The starting design was a nanobody that sat against a helical face of an alphaproteobacterial response regulatory domain-containing protein, with its CDR3 reaching onto the neighbouring loops.

Target sequence: MPDGQHRSVFLVEDEVMIRMMVSDMLEELGYSVAAEAGDIDEAVRLVQCTEFDIAILDVNVNGKVISPVAEAVQMRNRPFVFATGYGVQGLPEKFRDRPTLQKPFQMETLARMIETTLKGVAA

Starting nanobody: QGQLVESGGGLVQPGGSLRLSCADAGSTLGIIPVGWYRQAPGKERELVARIDAGGSIKYADFVKGRFTISRDNAKSTLYLQMNSLKPEDTAMYYCAKLLVDEEGQLRAYWGQGTRVTVSA

Computed backbone of the complex, before any changes:
Amino acid sequence: MPDGQHRSVFLVEDEVMIRMMVSDMLEELGYSVAAEAGDIDEAVRLVQCTEFDIAILDVNVNGKVISPVAEAVQMRNRPFVFATGYGVQGLPEKFRDRPTLQKPFQMETLARMIETTLKGVAA
Amino acid sequence: QGQLVESGGGLVQPGGSLRLSCADAGSTLGIIPVGWYRQAPGKERELVARIDAGGSIKYADFVKGRFTISRDNAKSTLYLQMNSLKPEDTAMYYCAKLLVDEEGQLRAYWGQGTRVTVSA
Repeated sequence: MPDGQHRSVFLVEDEVMIRMMVSDMLEELGYSVAAEAGDIDEAVRLVQCTEFDIAILDVNVNGKVISPVAEAVQMRNRPFVFATGYGVQGLPEKFRDRPTLQKPFQMETLARMIETTLKGVAA
Repeated sequence: QGQLVESGGGLVQPGGSLRLSCADAGSTLGIIPVGWYRQAPGKERELVARIDAGGSIKYADFVKGRFTISRDNAKSTLYLQMNSLKPEDTAMYYCAKLLVDEEGQLRAYWGQGTRVTVSA
């Protein structure tokens, strides 16, 4: 049984259909979505004022790289994973060894990545 | 890249049926996530039904067995059979698909929508 079953996720994804699909998956897995952002400036602002346990960050948001958001999440000492399209293009150089989900991904793959990342922090 | 074109909306009485169609000139519906979404006035767009890349189907909780999503890959057409319609089903209905573009980004393509009105 997961302790703290009310774990929360900060989601950054500019494509509405994809954001809705990922949000649905998270809720089905028992996570709450603490906040969602569709652009870099909104995401940076929300990182500063939102409490969350883990972030899921698209590597390219409206044609801009995710680096400012990833840096902001790191400054909050919160774990994060990247979501990317085909291949690893757009992955920020300084974070290239971070966990990465290739879109589209299955619910089981999402669940495993989140659990692994959170266990690495909480354990 | 073809346009997604919805059709089949209209005015219908409560309890009635409609069949929505979504034509896609791109001929790629069979291997990509595709779905129907709706937006009522003053509300956010919400899922109605989708078919994932592996063929799994998800319906929103409010569907409760009344709607059936299907696709005909030979005609590149997605369908939504809507039965037992209720006034709260009144909305603009959109089809959408996800594709990886030439730059490797996953993008959503939306149709212009077809209006469904359910009223006595």

Numbering runs sequentially along each chain, without an antibody scheme. All structures and outcomes here were computed, and none was confirmed by experiment.

The target's Met17 lay at the centre, surrounded by the binder's Tyr37, Ala96, Leu98, Ala108 and Trp110. On one side, CDR3 met the target's Ile18, Tyr86, Lys103 and Pro104. On the other, Arg50 and Lys58 of CDR2 formed salt bridges with the target's Asp24 and Glu28. Each candidate was made from the best design so far, its parent.

In the L106Y variant, the predicted interaction with the target was weakened. Leu106 in CDR3 had rested against the target's Ile18, Lys103 and Pro104, and with tyrosine the nanobody could not be placed reliably. The larger ring may have been hard to accommodate in this parent, and the substitution was dropped.

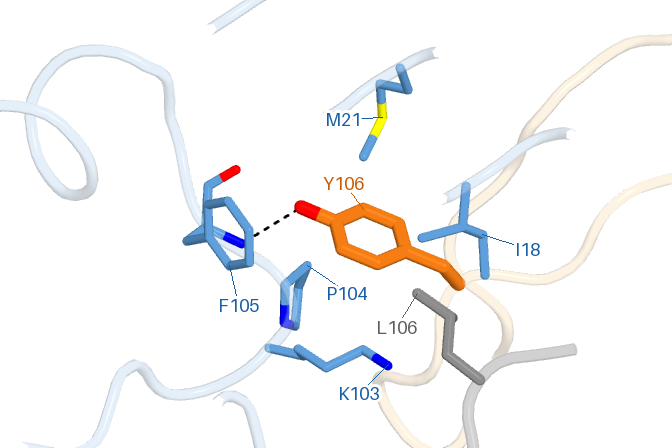
L106Y, with the old side chain gray, the new one orange, and the target's Ile18, Met21, Lys103, Pro104 and Phe105 blue. These views use one predicted model apiece and draw its polar contacts as dashes; some don't hold up in repeat predictions, and the text doesn't count them.

Introducing K58H+A96M+V100I lowered predicted binding. In the parent, Lys58 had paired with the target's Glu28, Ala96 had touched its Met17, and Val100 had grazed its Tyr86. The candidate had no dependable binding position. Histidine, being mostly neutral, may have forfeited the salt bridge, or methionine may have crowded the centre, but the three effects could not be separated.

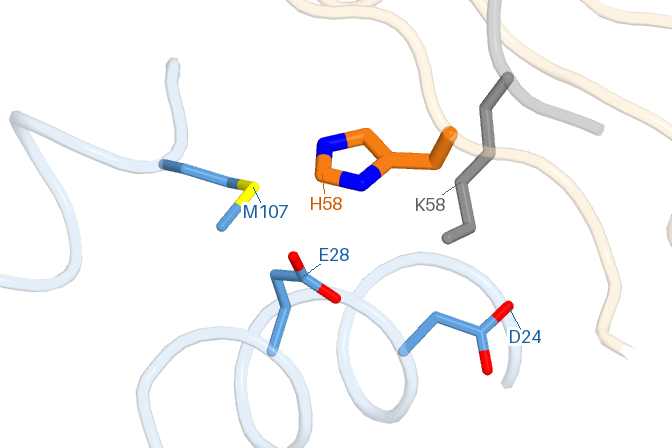
K58H beside the target's Asp24, Glu28 and Met107.

With D52A, computed binding came out weaker than for the parent. Asp52 in CDR2 had only brushed the target's Met21, yet the alanine variant's placement was uncertain. So marginal a contact did not explain the loss.

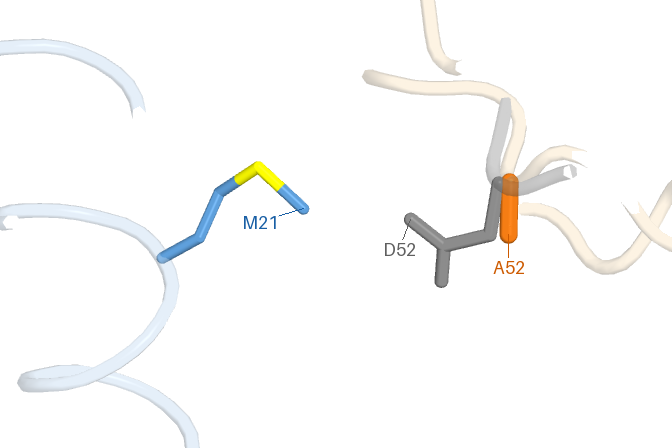
D52A, laid onto the parent's pose, near the target's Met21.

In the L98N variant, the modelled interaction was greatly weakened. Leu98 in CDR3 had nestled among the target's Met17, Ile18 and Met21, and no convincing complex emerged with asparagine. The two side chains are similar in size, so the likely cost was putting a polar amide against a greasy patch with little to satisfy its hydrogen bonds.

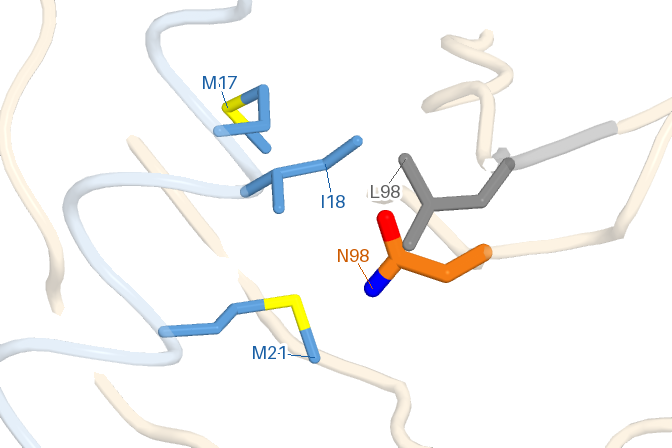
L98N among the target's Met17, Ile18 and Met21.

Introducing L98G reduced predicted binding. Glycine removed the side chain that had covered those same three target residues, and the docking again became uncertain. The loss was smaller than with asparagine, which suggested that a gap here was less costly than a buried polar group. The starting design remained the parent.

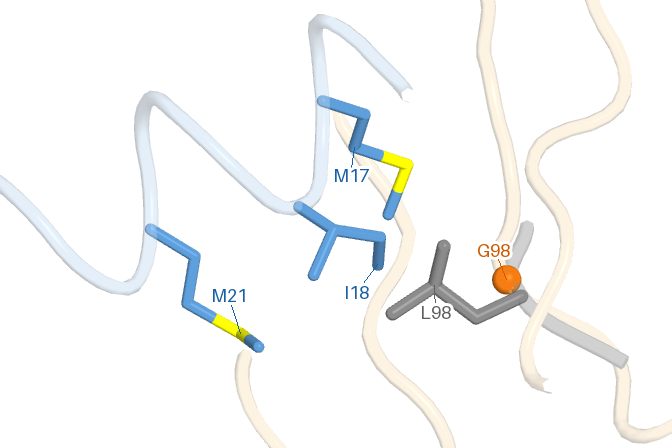
L98G with the target's Met17, Ile18 and Met21.

With P33I, predicted binding came out stronger than for the parent. Pro33 in CDR1 had scarcely reached the target's Met17 and Met21, whereas isoleucine packed against Met17. Elsewhere, the binder's Ile32 and Val100 gained contact with the target's Pro104, and its Lys58 formed a salt bridge with the target's Asp24. The branched aliphatic side chain probably fitted the methionine surface better and helped the other loops settle. This candidate became the parent.

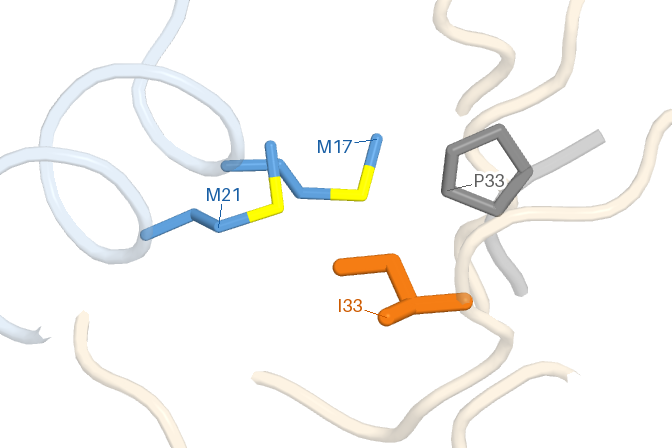
P33I next to the target's Met17 and Met21.

In the Q105R variant, the computed interaction was essentially preserved. Glutamine and arginine at this CDR3 position both lay against the target's Tyr86, and the added charge found no salt bridge. Either long side chain apparently served, and the parent kept Gln105.

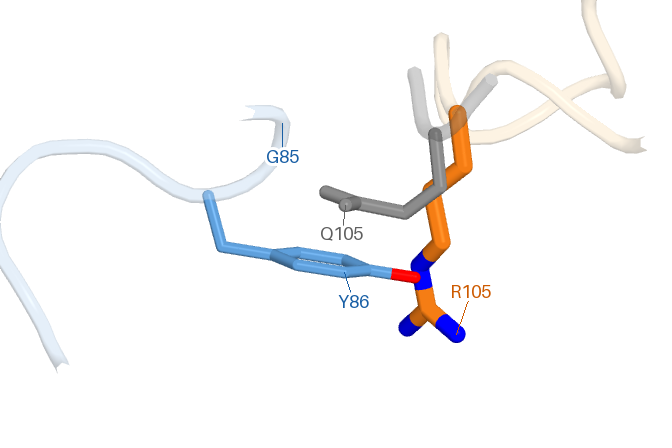
Q105R beside the target's Gly85 and Tyr86.

Introducing D52R+Q105R+L106Y raised predicted binding. Asp52 had made no consistent contact in the parent, but Arg52 reached the target's Glu28 in a salt bridge. Arg105 stayed against the target's Tyr86. Tyr106 kept the leucine's contacts with the target's Ile18, Lys103 and Pro104, added Met21, and hydrogen-bonded to the backbone of Phe105. The binder's Ile33 and Lys58 also picked up the target's Met21 and Glu27, respectively, while its Ile32 left Pro104.

Tyrosine had been unfavourable by itself in the starting design, so its value seemed to depend on its company, perhaps Ile33 or Arg52. No single substitution could be credited from this comparison, and all three were carried forward.

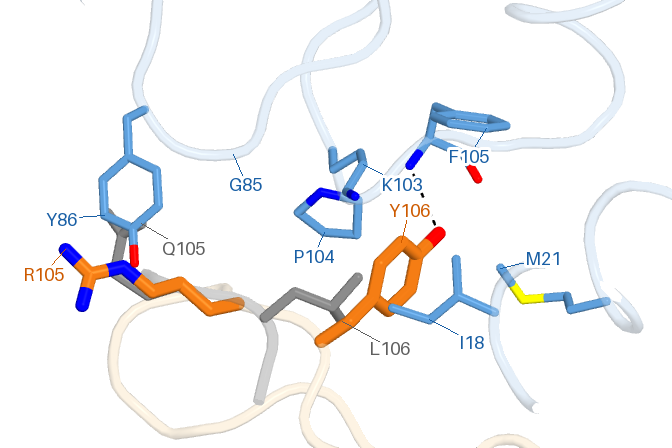
L106Y+Q105R with the target's Ile18, Met21, Gly85, Tyr86, Lys103, Pro104 and Phe105.

With Y106F, modelled binding came out far weaker than for the parent. Phenylalanine touched the same target side chains but lacked the hydrogen bond to the backbone of the target's Phe105. Since only the hydroxyl had been removed, that bond was very likely an important anchor, and Tyr106 stayed.

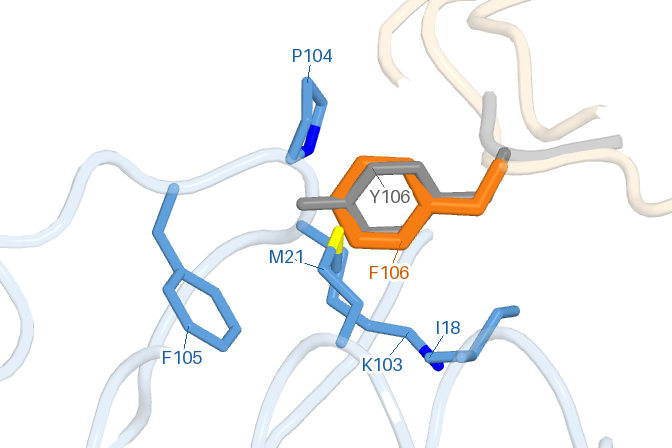
Y106F against the target's Ile18, Met21, Lys103, Pro104 and Phe105.

In the I33F variant, the predicted interaction was weakened. Ile33 had covered the target's Met17 and Met21, while the ring touched Met17 and Met20. The binder's Ile32 took up contact with Met21, and its Lys58 lost the salt bridge to the target's Glu27. The bulkier side chain appeared to shift the fit, and isoleucine was retained.

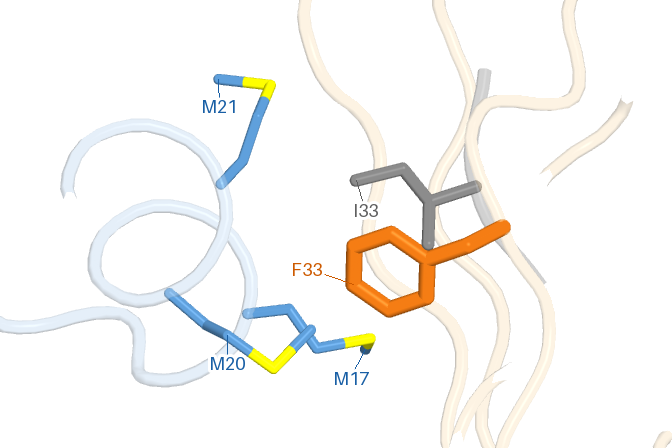
I33F among the target's Met17, Met20 and Met21.

Introducing S56D improved computed binding. Neither serine nor aspartate at this CDR2 position made a lasting contact with the target, and the binder's Lys58 lost its salt bridge to the target's Glu27, so the contacts did not account for the gain. An influence on the loop's own conformation was possible but speculative. This candidate became the parent.

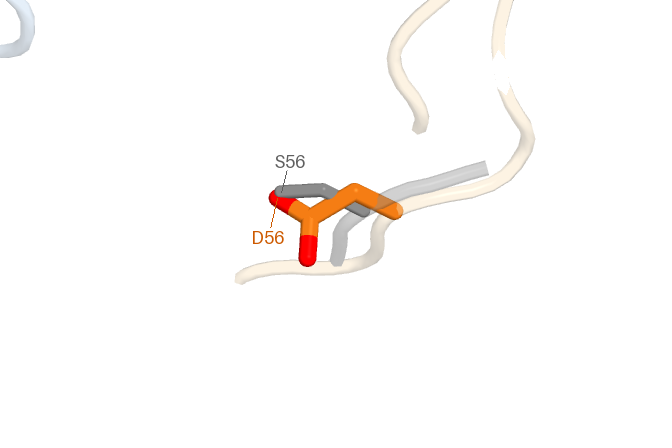
S56D, with no target residue close enough to be drawn.

With I33P+R105G+Y106L, predicted binding fell far below that of the parent. Ile33 had covered the target's Met17 and Met21, Arg105 had leaned on its Tyr86, and Tyr106 had bonded to its backbone. Without them, no reliable arrangement of the complex was found. The blame could not be apportioned, but Arg52 and Asp56 were evidently not enough to compensate.

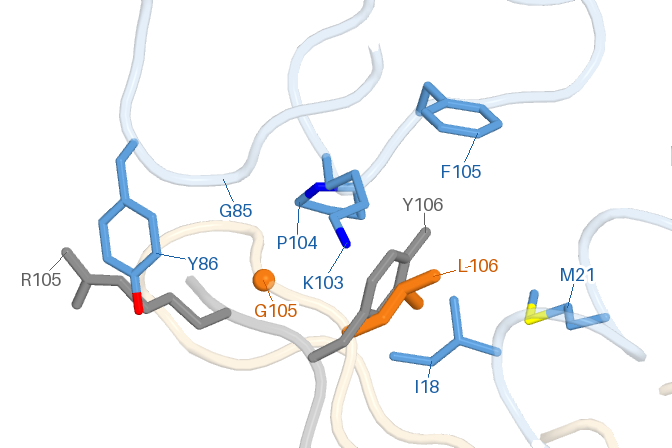
Y106L+R105G with the target's Ile18, Met21, Gly85, Tyr86, Lys103, Pro104 and Phe105.

In the R105Q variant, the modelled interaction was about as strong as before. Arginine had rested on the target's Tyr86, whereas glutamine lay against its Gly85 and hydrogen-bonded to that backbone. One contact seemed to offset the other, in keeping with the earlier exchange in the opposite direction. The parent kept Arg105.

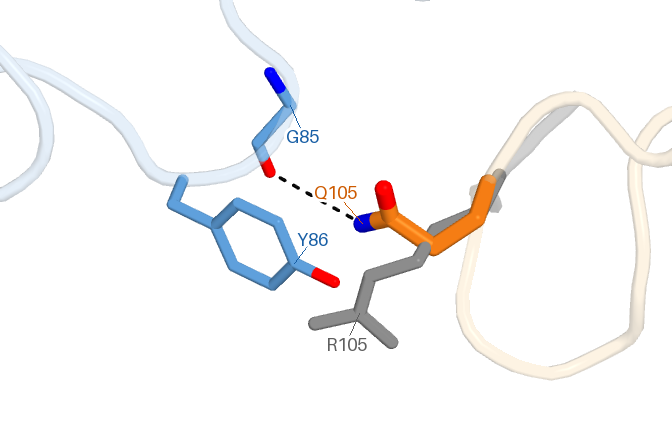
R105Q near the target's Gly85 and Tyr86.

Introducing Y106V sharply lowered predicted binding. Valine still touched the target's Ile18 and Pro104 but lost Met21, Lys103 and the bond to Phe105. The binder's Ala108 also came away from the target's Met17, although its framework Leu47 gained contact with Met20. A short branched side chain presumably could not span this site, and the candidate was set aside.

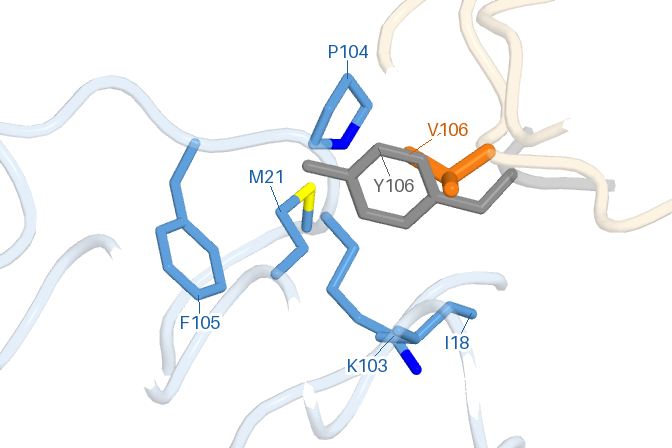
Y106V beside the target's Ile18, Met21, Lys103, Pro104 and Phe105.

With R52Y, computed binding came out much weaker than for the parent. The salt bridge to the target's Glu28 disappeared, and tyrosine found no stable partner. The binder's Ile33 and Ala108 also lost the target's Met17, which suggested that the charge pair at the edge helped keep the hydrophobic centre seated. Arg52 was kept.

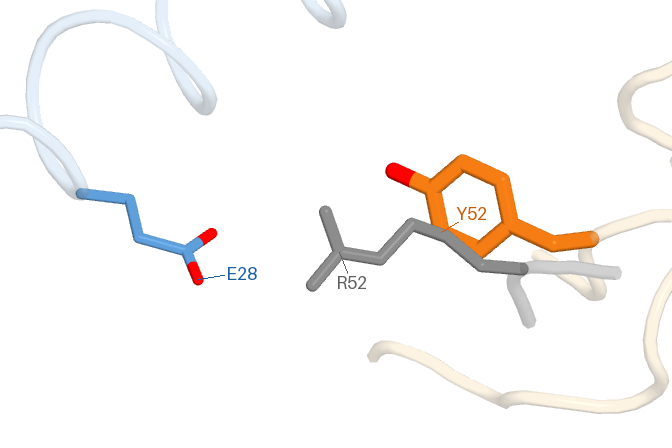
R52Y with the target's Glu28.

The best design overall carried P33I+D52R+S56D+Q105R+L106Y. Its interface was modelled with confidence, and it was predicted to bind far better than the starting nanobody.

Final nanobody: QGQLVESGGGLVQPGGSLRLSCADAGSTLGIIIVGWYRQAPGKERELVARIRAGGDIKYADFVKGRFTISRDNAKSTLYLQMNSLKPEDTAMYYCAKLLVDEEGRYRAYWGQGTRVTVSA

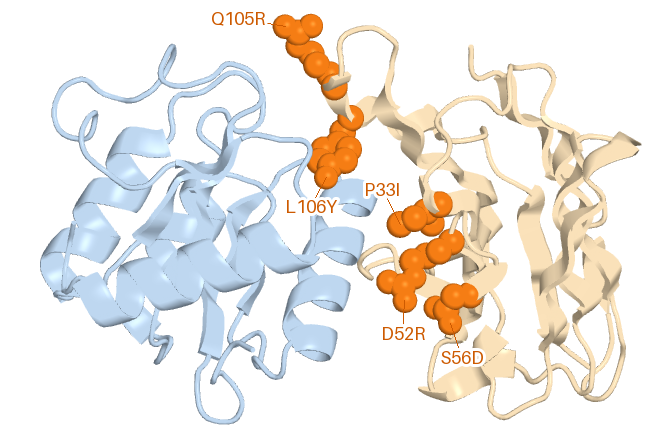
The whole final complex, with the target pale blue, the binder pale orange, and the side chains that differ from the start as orange spheres.

The predictions favoured a binder that covered the target's Met17, Ile18, Met20 and Met21 with closely fitting hydrophobic side chains: leucine at 98 and isoleucine at 33, supported by Tyr37, Ala96, Ala108 and Trp110. With Ile33 and Arg52 present, they favoured tyrosine at 106, its hydroxyl reaching the backbone of the target's Phe105. The target's acidic edge was best met by positive charge, with the binder's Arg52 on Glu28 and its Arg50 and Lys58 on Asp24. Binder position 105 accepted glutamine or arginine, and aspartate was preferred to serine at 56 for no visible reason. The predictions argued against a polar or absent side chain at 98, proline or a bulky ring at 33, an uncharged residue at 52, and giving up the hydroxyl or reach of Tyr106 once it was seated.